How does a protein get a grip on a surface that is part grease and part charge? This site on the ribonuclease VapC, from Pseudomonadota, mixes leucines, valines and aromatic rings with acidic and basic side chains. A binder has to cover the nonpolar patches without leaving nearby polar groups stranded.

The target sequence: MIAVDTNVLVRLLVGDDLTQRERAAALFAQAEAIFIAKTVLLESAWVLQSAYAFPRTDVADALGKLAGLPNVVVEDAERVAQALGHAQRGVDVADALHVASSSEAETFYTFDQRLIRQAGAQGLVIAEPPHQSG

The starting binder, a nanobody: QVQLQESGGGLVQPGGSLRLSCSASGSLFGIHAMGWYRQALGKQRELVANILTNGTTAYIDSVKGRFTISRDNAKNMVYLQMNSLKPEDTAVYFCNAERLGAFLFGDGGQYWGQGTQVTVSS

Computed backbone of the complex, before any changes:
């Protein structure tokens, strides 16, 4: 089993360097198993959205397909699959991963009103921190 | 939906030039890799050149120095300037757009035009 860094995933998905894309694709085609950490998925989403300006749904679709390859083993596969499913429906990948990875908590606090509306909980309450009365 | 439309093909003598144009409509242009493929009679379709949203270009060896790909984001156009044409360049040329991670999606990761014939003959 091998593991890959964010740069390998970005070259594979974007193809802005054809030589490195070919090398990354060969690696994915030939390896018996490839491990991808949650932190690498998180960083990849940020790079694709921020540095390359890809729409978040395109990023979620690409990362979802990548994570679903038969020889890819993703850290925390069940929760990551749930997160990428939400991301494909419009939730930011980072937010989806944070929420999916917080299953030990009863409440997930955020100031992001969009996230509160979108990420309805399967047993996890998502709320804004309470106001303080002085 | 993405729609791609090529123009500029035709008959030309060896050593001549043609400029292919591809117009893109829909939500795809400006985000995805755009390119030109060609298919000679009885051959498989092959990549000729591509250009990414960041302007990075790539070419197959047989066209380097003769072909130039460019894009005009204001007009949603991609161009292939083909100089010093050879009979071996005779093919149907297809405009192509690829979504992020296109190879992961099989047929669903790429969008194709209908093609334009380029014929180089003496």

Numbering runs sequentially along each chain, rather than following an antibody scheme. All structures and outcomes here are computed predictions, untested by experiment.

Initially, the binder's CDR3 loop sets Leu100 among the target's Leu13, Val14, Leu48, Phe54, Val59 and Ala62, while CDR2 lies against the target's Asp16 and Leu18. Each mutant is compared with the template, the best design so far.

## Arginine at 101

What does G101R do in CDR3? It is expected to reduce affinity. The binder's Gly101 makes a backbone-to-backbone hydrogen bond with the target's Leu13, whereas the arginine mutant cannot be placed with confidence. So close an approach may leave no room for a long side chain.

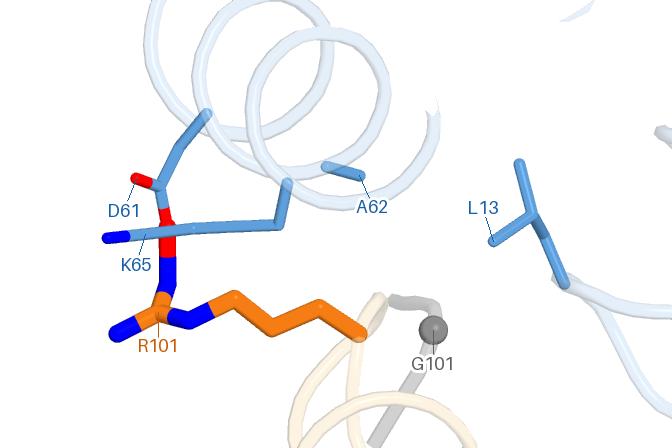
G101R near the target's Leu13, Asp61, Ala62 and Lys65, with the old side chain gray, the new one orange and target residues blue. Only one of the repeated predictions is pictured each time, with dashes for its possible hydrogen bonds; the text follows the consensus of the predictions, so the two can differ.

## Arginine at 56

How does T56R fare in CDR2? Predicted binding is essentially unchanged. Threonine only grazes the target's Asp16; arginine forms a salt bridge with it and a hydrogen bond to the target's Tyr52. The cost of desolvating and ordering a flexible side chain may cancel those gains. The template keeps threonine.

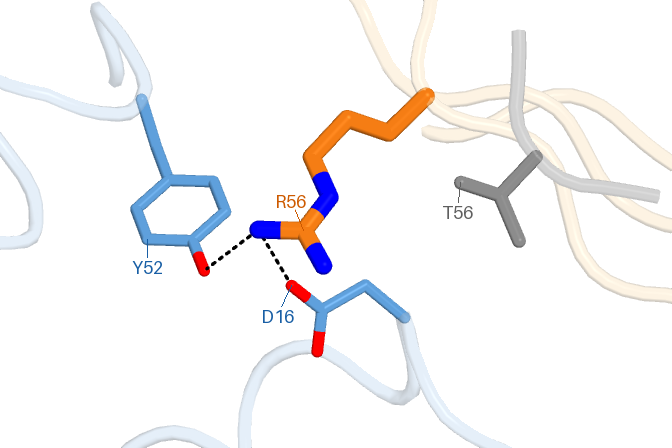
T56R with the target's Asp16 and Tyr52.

## Phenylalanine at 58

What about A58F, also in CDR2? The modelled interaction gets weaker. Alanine rests on the target's Leu18, but the ring lies against Asp16 instead. Trading a nonpolar partner for a charged one is probably a poor bargain.

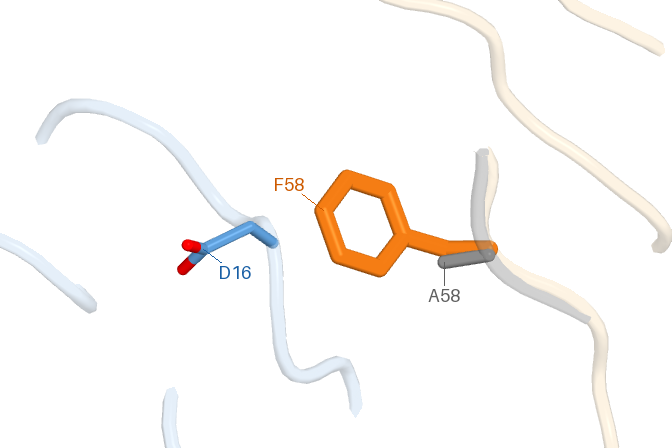
A58F by the target's Asp16, with the old binder overlaid on the new pose.

## Isoleucine at 100

Does L100I matter to CDR3? The prediction comes out about level. Isoleucine keeps the target's Leu13, Leu48, Phe54 and Ala62, leaves Val14 and Val59, and reaches Asp58. Neighbouring contacts shift too, but the patch seems to accept either isomer. Leucine stays.

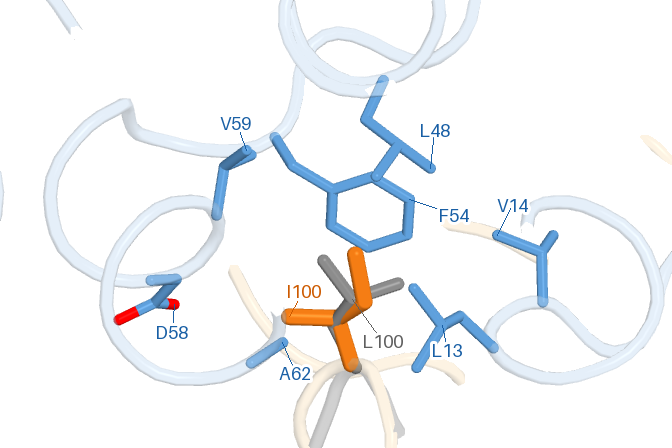
L100I among the target's Leu13, Val14, Leu48, Phe54, Asp58, Val59 and Ala62.

## Valine at 104

What follows from L104V, further along CDR3? It is expected to enhance affinity. Leucine lies against the target's Lys65, Leu66 and Leu69, while valine sits on Leu12. The binder's Phe105 now reaches the target's Leu13 and Leu66, and the binder's Leu52 meets the target's Val14.

The smaller side chain may let the loop settle onto nonpolar surface, outweighing the loss of binder Phe103's contact with target Leu12 and binder Arg99's salt bridge to target Asp61. This mutant becomes the template.

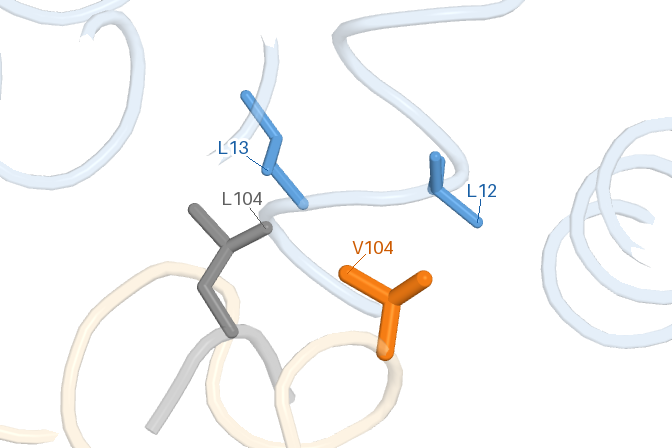
L104V by the target's Leu12 and Leu13, with the old binder overlaid on the new pose.

## Serine at 58, glycine at 103

How does A58S + F103G compare? It comes out behind in the prediction. Serine stays on the target's Leu18 and adds a hydrogen bond to the Asp16 backbone, but glycine hardly reaches the target's Arg21, where the phenylalanine ring rested. Either substitution could be responsible.

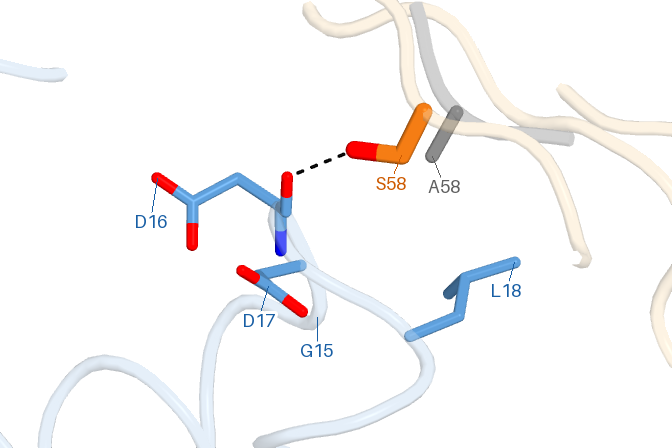
A58S beside the target's Gly15, Asp16, Asp17 and Leu18.

## Phenylalanine at 59

Does Y59F change anything in CDR2? Predicted binding holds steady. Both rings merely brush the target's Leu18, so the hydroxyl appears to contribute little. Tyrosine is retained.

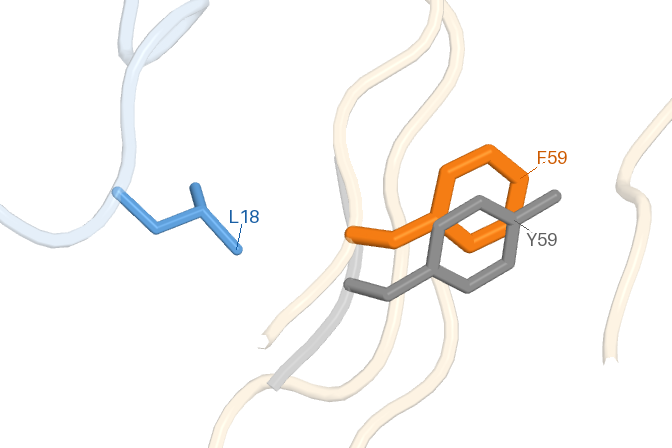
Y59F near the target's Leu18.

## Position 100 with Val104

What does L100I do in the Val104 template? Modelled affinity is again about the same. As before, isoleucine gives up the target's Val14 and Val59 and touches Asp58, apparently an even trade. The template is unchanged.

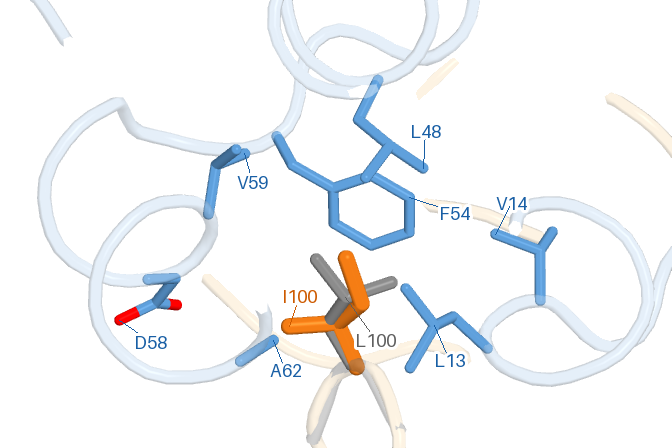
L100I surrounded by the target's Leu13, Val14, Leu48, Phe54, Asp58, Val59 and Ala62.

## Serine at 32, histidine at 103

What happens with H32S + F103H? Predicted binding is improved, and both substitutions enter the template. Position 32, in CDR1, has no persistent target contact before or after. Histidine keeps phenylalanine's packing against the target's Arg21, adds Leu13, and hydrogen-bonds to Arg21 and the Leu12 backbone. The binder's Leu100 slips off the target's Val14.

A ring that both packs and hydrogen-bonds plausibly suits this mixed surface, though neither substitution is tested alone.

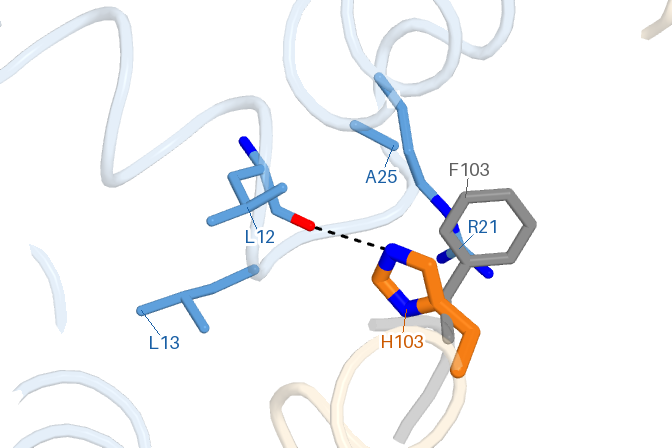
F103H with the target's Leu12, Leu13, Arg21 and Ala25.

## Leucine at 31, phenylalanine at 58

Where does I31L + A58F land? The modelled interaction gets much weaker. In CDR1, leucine loses isoleucine's contact with the target's Pro55. Alanine at 58 now touches the target's Asp16 and Leu18, but phenylalanine keeps only Leu18.

The binder also loses Asn50's hydrogen bond to the target's Gly15 backbone, Glu98's salt bridge to the target's Arg21, and Leu52's contact with Val14, which Leu100 regains. The ring may be propping the surfaces apart, although I31L could share the blame.

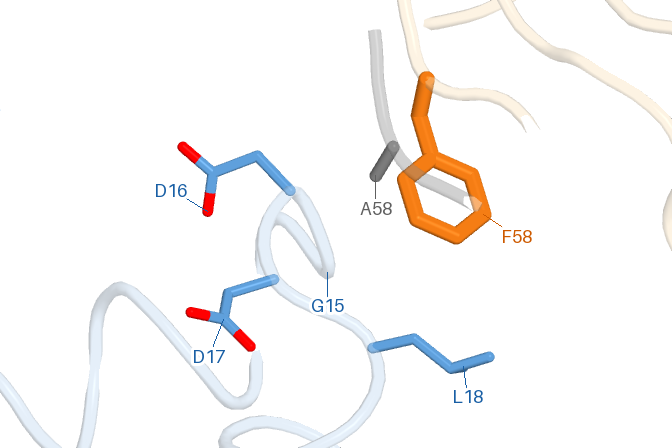
A58F beside the target's Gly15, Asp16, Asp17 and Leu18.

## Tyrosine at 52, methionine at 58

How does CDR2 take L52Y + A58M? The pair is expected to reduce affinity. The binder's Leu52 touches the target's Val14 and Tyr52; its replacement keeps Val14, meets Asp16 and hydrogen-bonds to the Gly15 backbone. Methionine holds the target's Leu18 but not Asp16.

Despite a new hydrogen bond from the binder's Gly30 backbone to the target's Asp58, the polar links from binder Asn50 and Glu98 vanish again. Extra bulk at either position may be the cause.

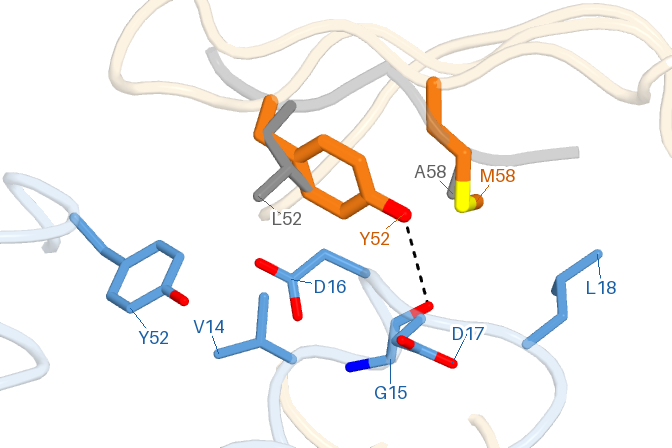
L52Y + A58M with the target's Val14, Gly15, Asp16, Asp17, Leu18 and Tyr52.

## Serine at 58

What does A58S do alone? Predicted binding is reduced. Serine keeps alanine's contacts with the target's Asp16 and Leu18 and adds a hydrogen bond to the Gly15 backbone, so the contacts offer no clear explanation. Burying a hydroxyl may cost more than that bond returns.

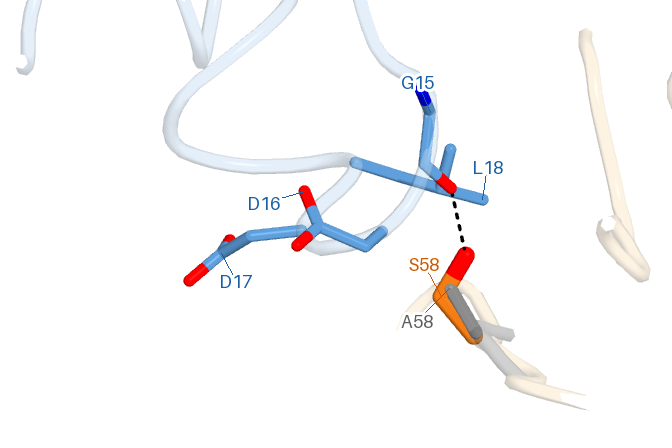
A58S against the target's Gly15, Asp16, Asp17 and Leu18.

## Isoleucine at 59 and 100

And Y59I + L100I? This mutant falls behind in the prediction. Position 59 still only skims the target's Leu18, while position 100 exchanges the target's Leu48 for Asp58. Since L100I was neutral in earlier templates, losing the ring at 59 is a suspect, but the contacts cannot settle it.

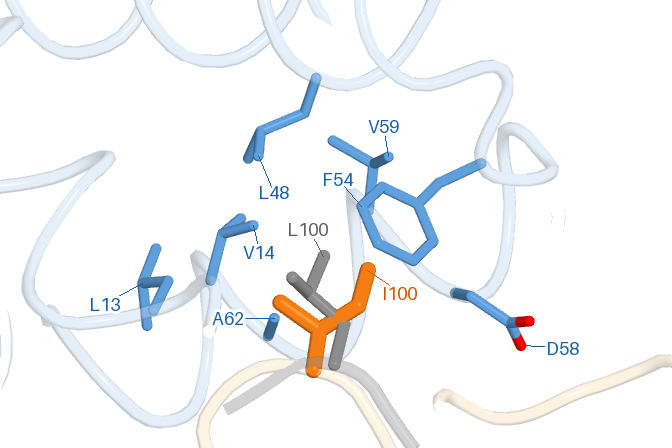
L100I amid the target's Leu13, Val14, Leu48, Phe54, Asp58, Val59 and Ala62.

## Proline at 52, threonine at 105

What comes of L52P + F105T? Modelled affinity drops. Leucine rests on the target's Val14 and Tyr52, whereas proline only grazes Val14 and Phe54. Phenylalanine spans the target's Leu13, Ala62, Lys65 and Leu66, and threonine retains just Lys65. The binder's Gly101 also loses its backbone hydrogen bond. Both substitutions remove nonpolar packing, so either could explain the result.

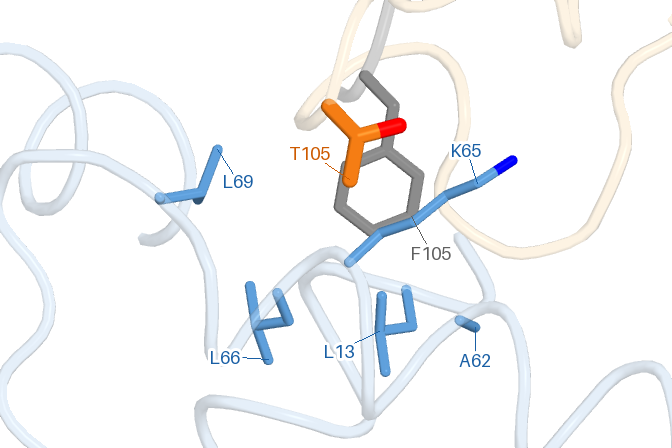
F105T near the target's Leu13, Ala62, Lys65, Leu66 and Leu69.

## Isoleucine at 56

How does T56I perform? The modelled interaction gets stronger, and this becomes the template. Where threonine hardly touches the target's Asp16, isoleucine packs against the target's Tyr52, and the binder's Leu52 gains contact with the target's Gly15.

Binder Arg99 loses a salt bridge to target Asp58, and binder Leu100 leaves target Leu48. Still, covering an aromatic ring with hydrocarbon seems to pay here in a way that arginine's polar bonds did not.

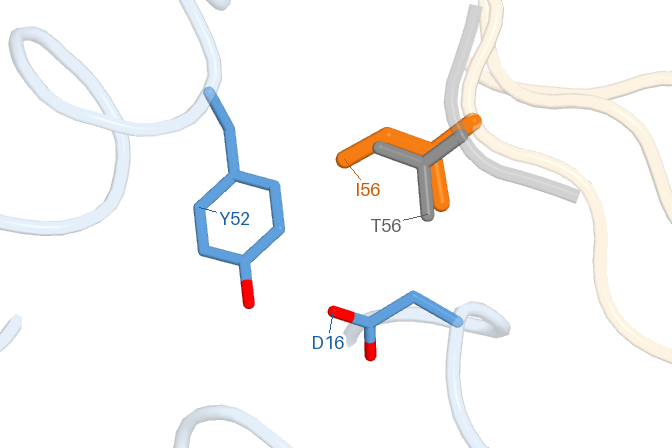
T56I with the target's Asp16 and Tyr52.

## Glycine at 58

What is the effect of A58G? Predicted binding is reduced. Without the methyl group, packing on the target's Asp16 and Leu18 fades to a light touch. The binder's Leu52 leaves the target's Gly15, and Gly101 loses its hydrogen bond to the target's Leu13. That methyl probably helps seat the whole binder.

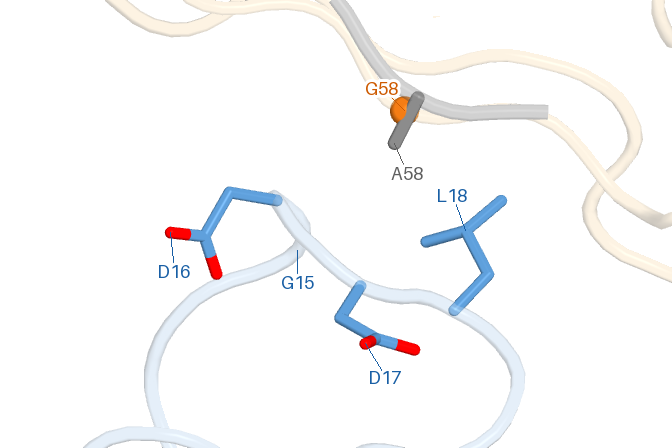
A58G by the target's Gly15, Asp16, Asp17 and Leu18.

## What VapC asks of a binder

The best design carries H32S + T56I + F103H + L104V. It comes out far ahead of the start in the prediction, with a confidently modelled interface.

Its sequence: QVQLQESGGGLVQPGGSLRLSCSASGSLFGISAMGWYRQALGKQRELVANILTNGITAYIDSVKGRFTISRDNAKNMVYLQMNSLKPEDTAVYFCNAERLGAHVFGDGGQYWGQGTQVTVSS

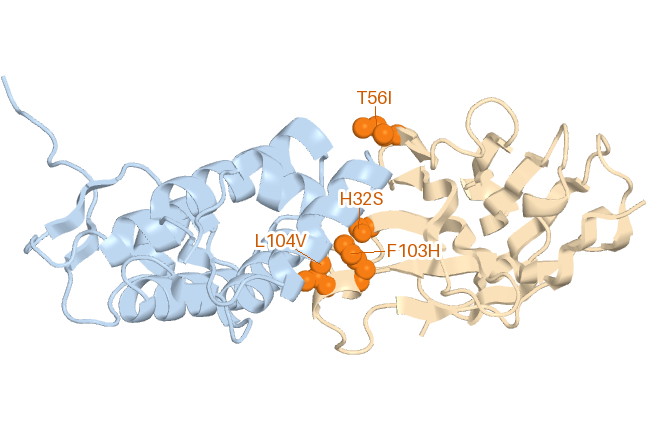
The final complex, with the target pale blue, the binder pale orange and side chains that differ from the start as orange spheres.

In the binder's CDR3, the predictions favor leucine at 100 against the target's Leu13, Phe54, Val59 and Ala62, with isoleucine tolerated as a single change. They prefer glycine at 101, bonded to the target's backbone, and compact valine at 104 on the target's Leu12. Histidine at 103 beside the target's Arg21, and phenylalanine at 105 over its Ala62, Lys65 and Leu66, also look suitable, though that evidence comes from paired substitutions.

In CDR2, they favor nonpolar side chains at 52 and 56, leucine and isoleucine, around the target's Tyr52. Position 58 does best with alanine against the target's Leu18: every larger, smaller or more polar replacement tried appears in a mutant predicted to bind less well.

The predictions argue against crowding 58 or 101, and against stripping away nonpolar packing. The best design keeps binder Asn50's hydrogen bond to target Gly15 and Glu98's salt bridge to target Arg21, but adding a polar bond is no guarantee of better predicted binding.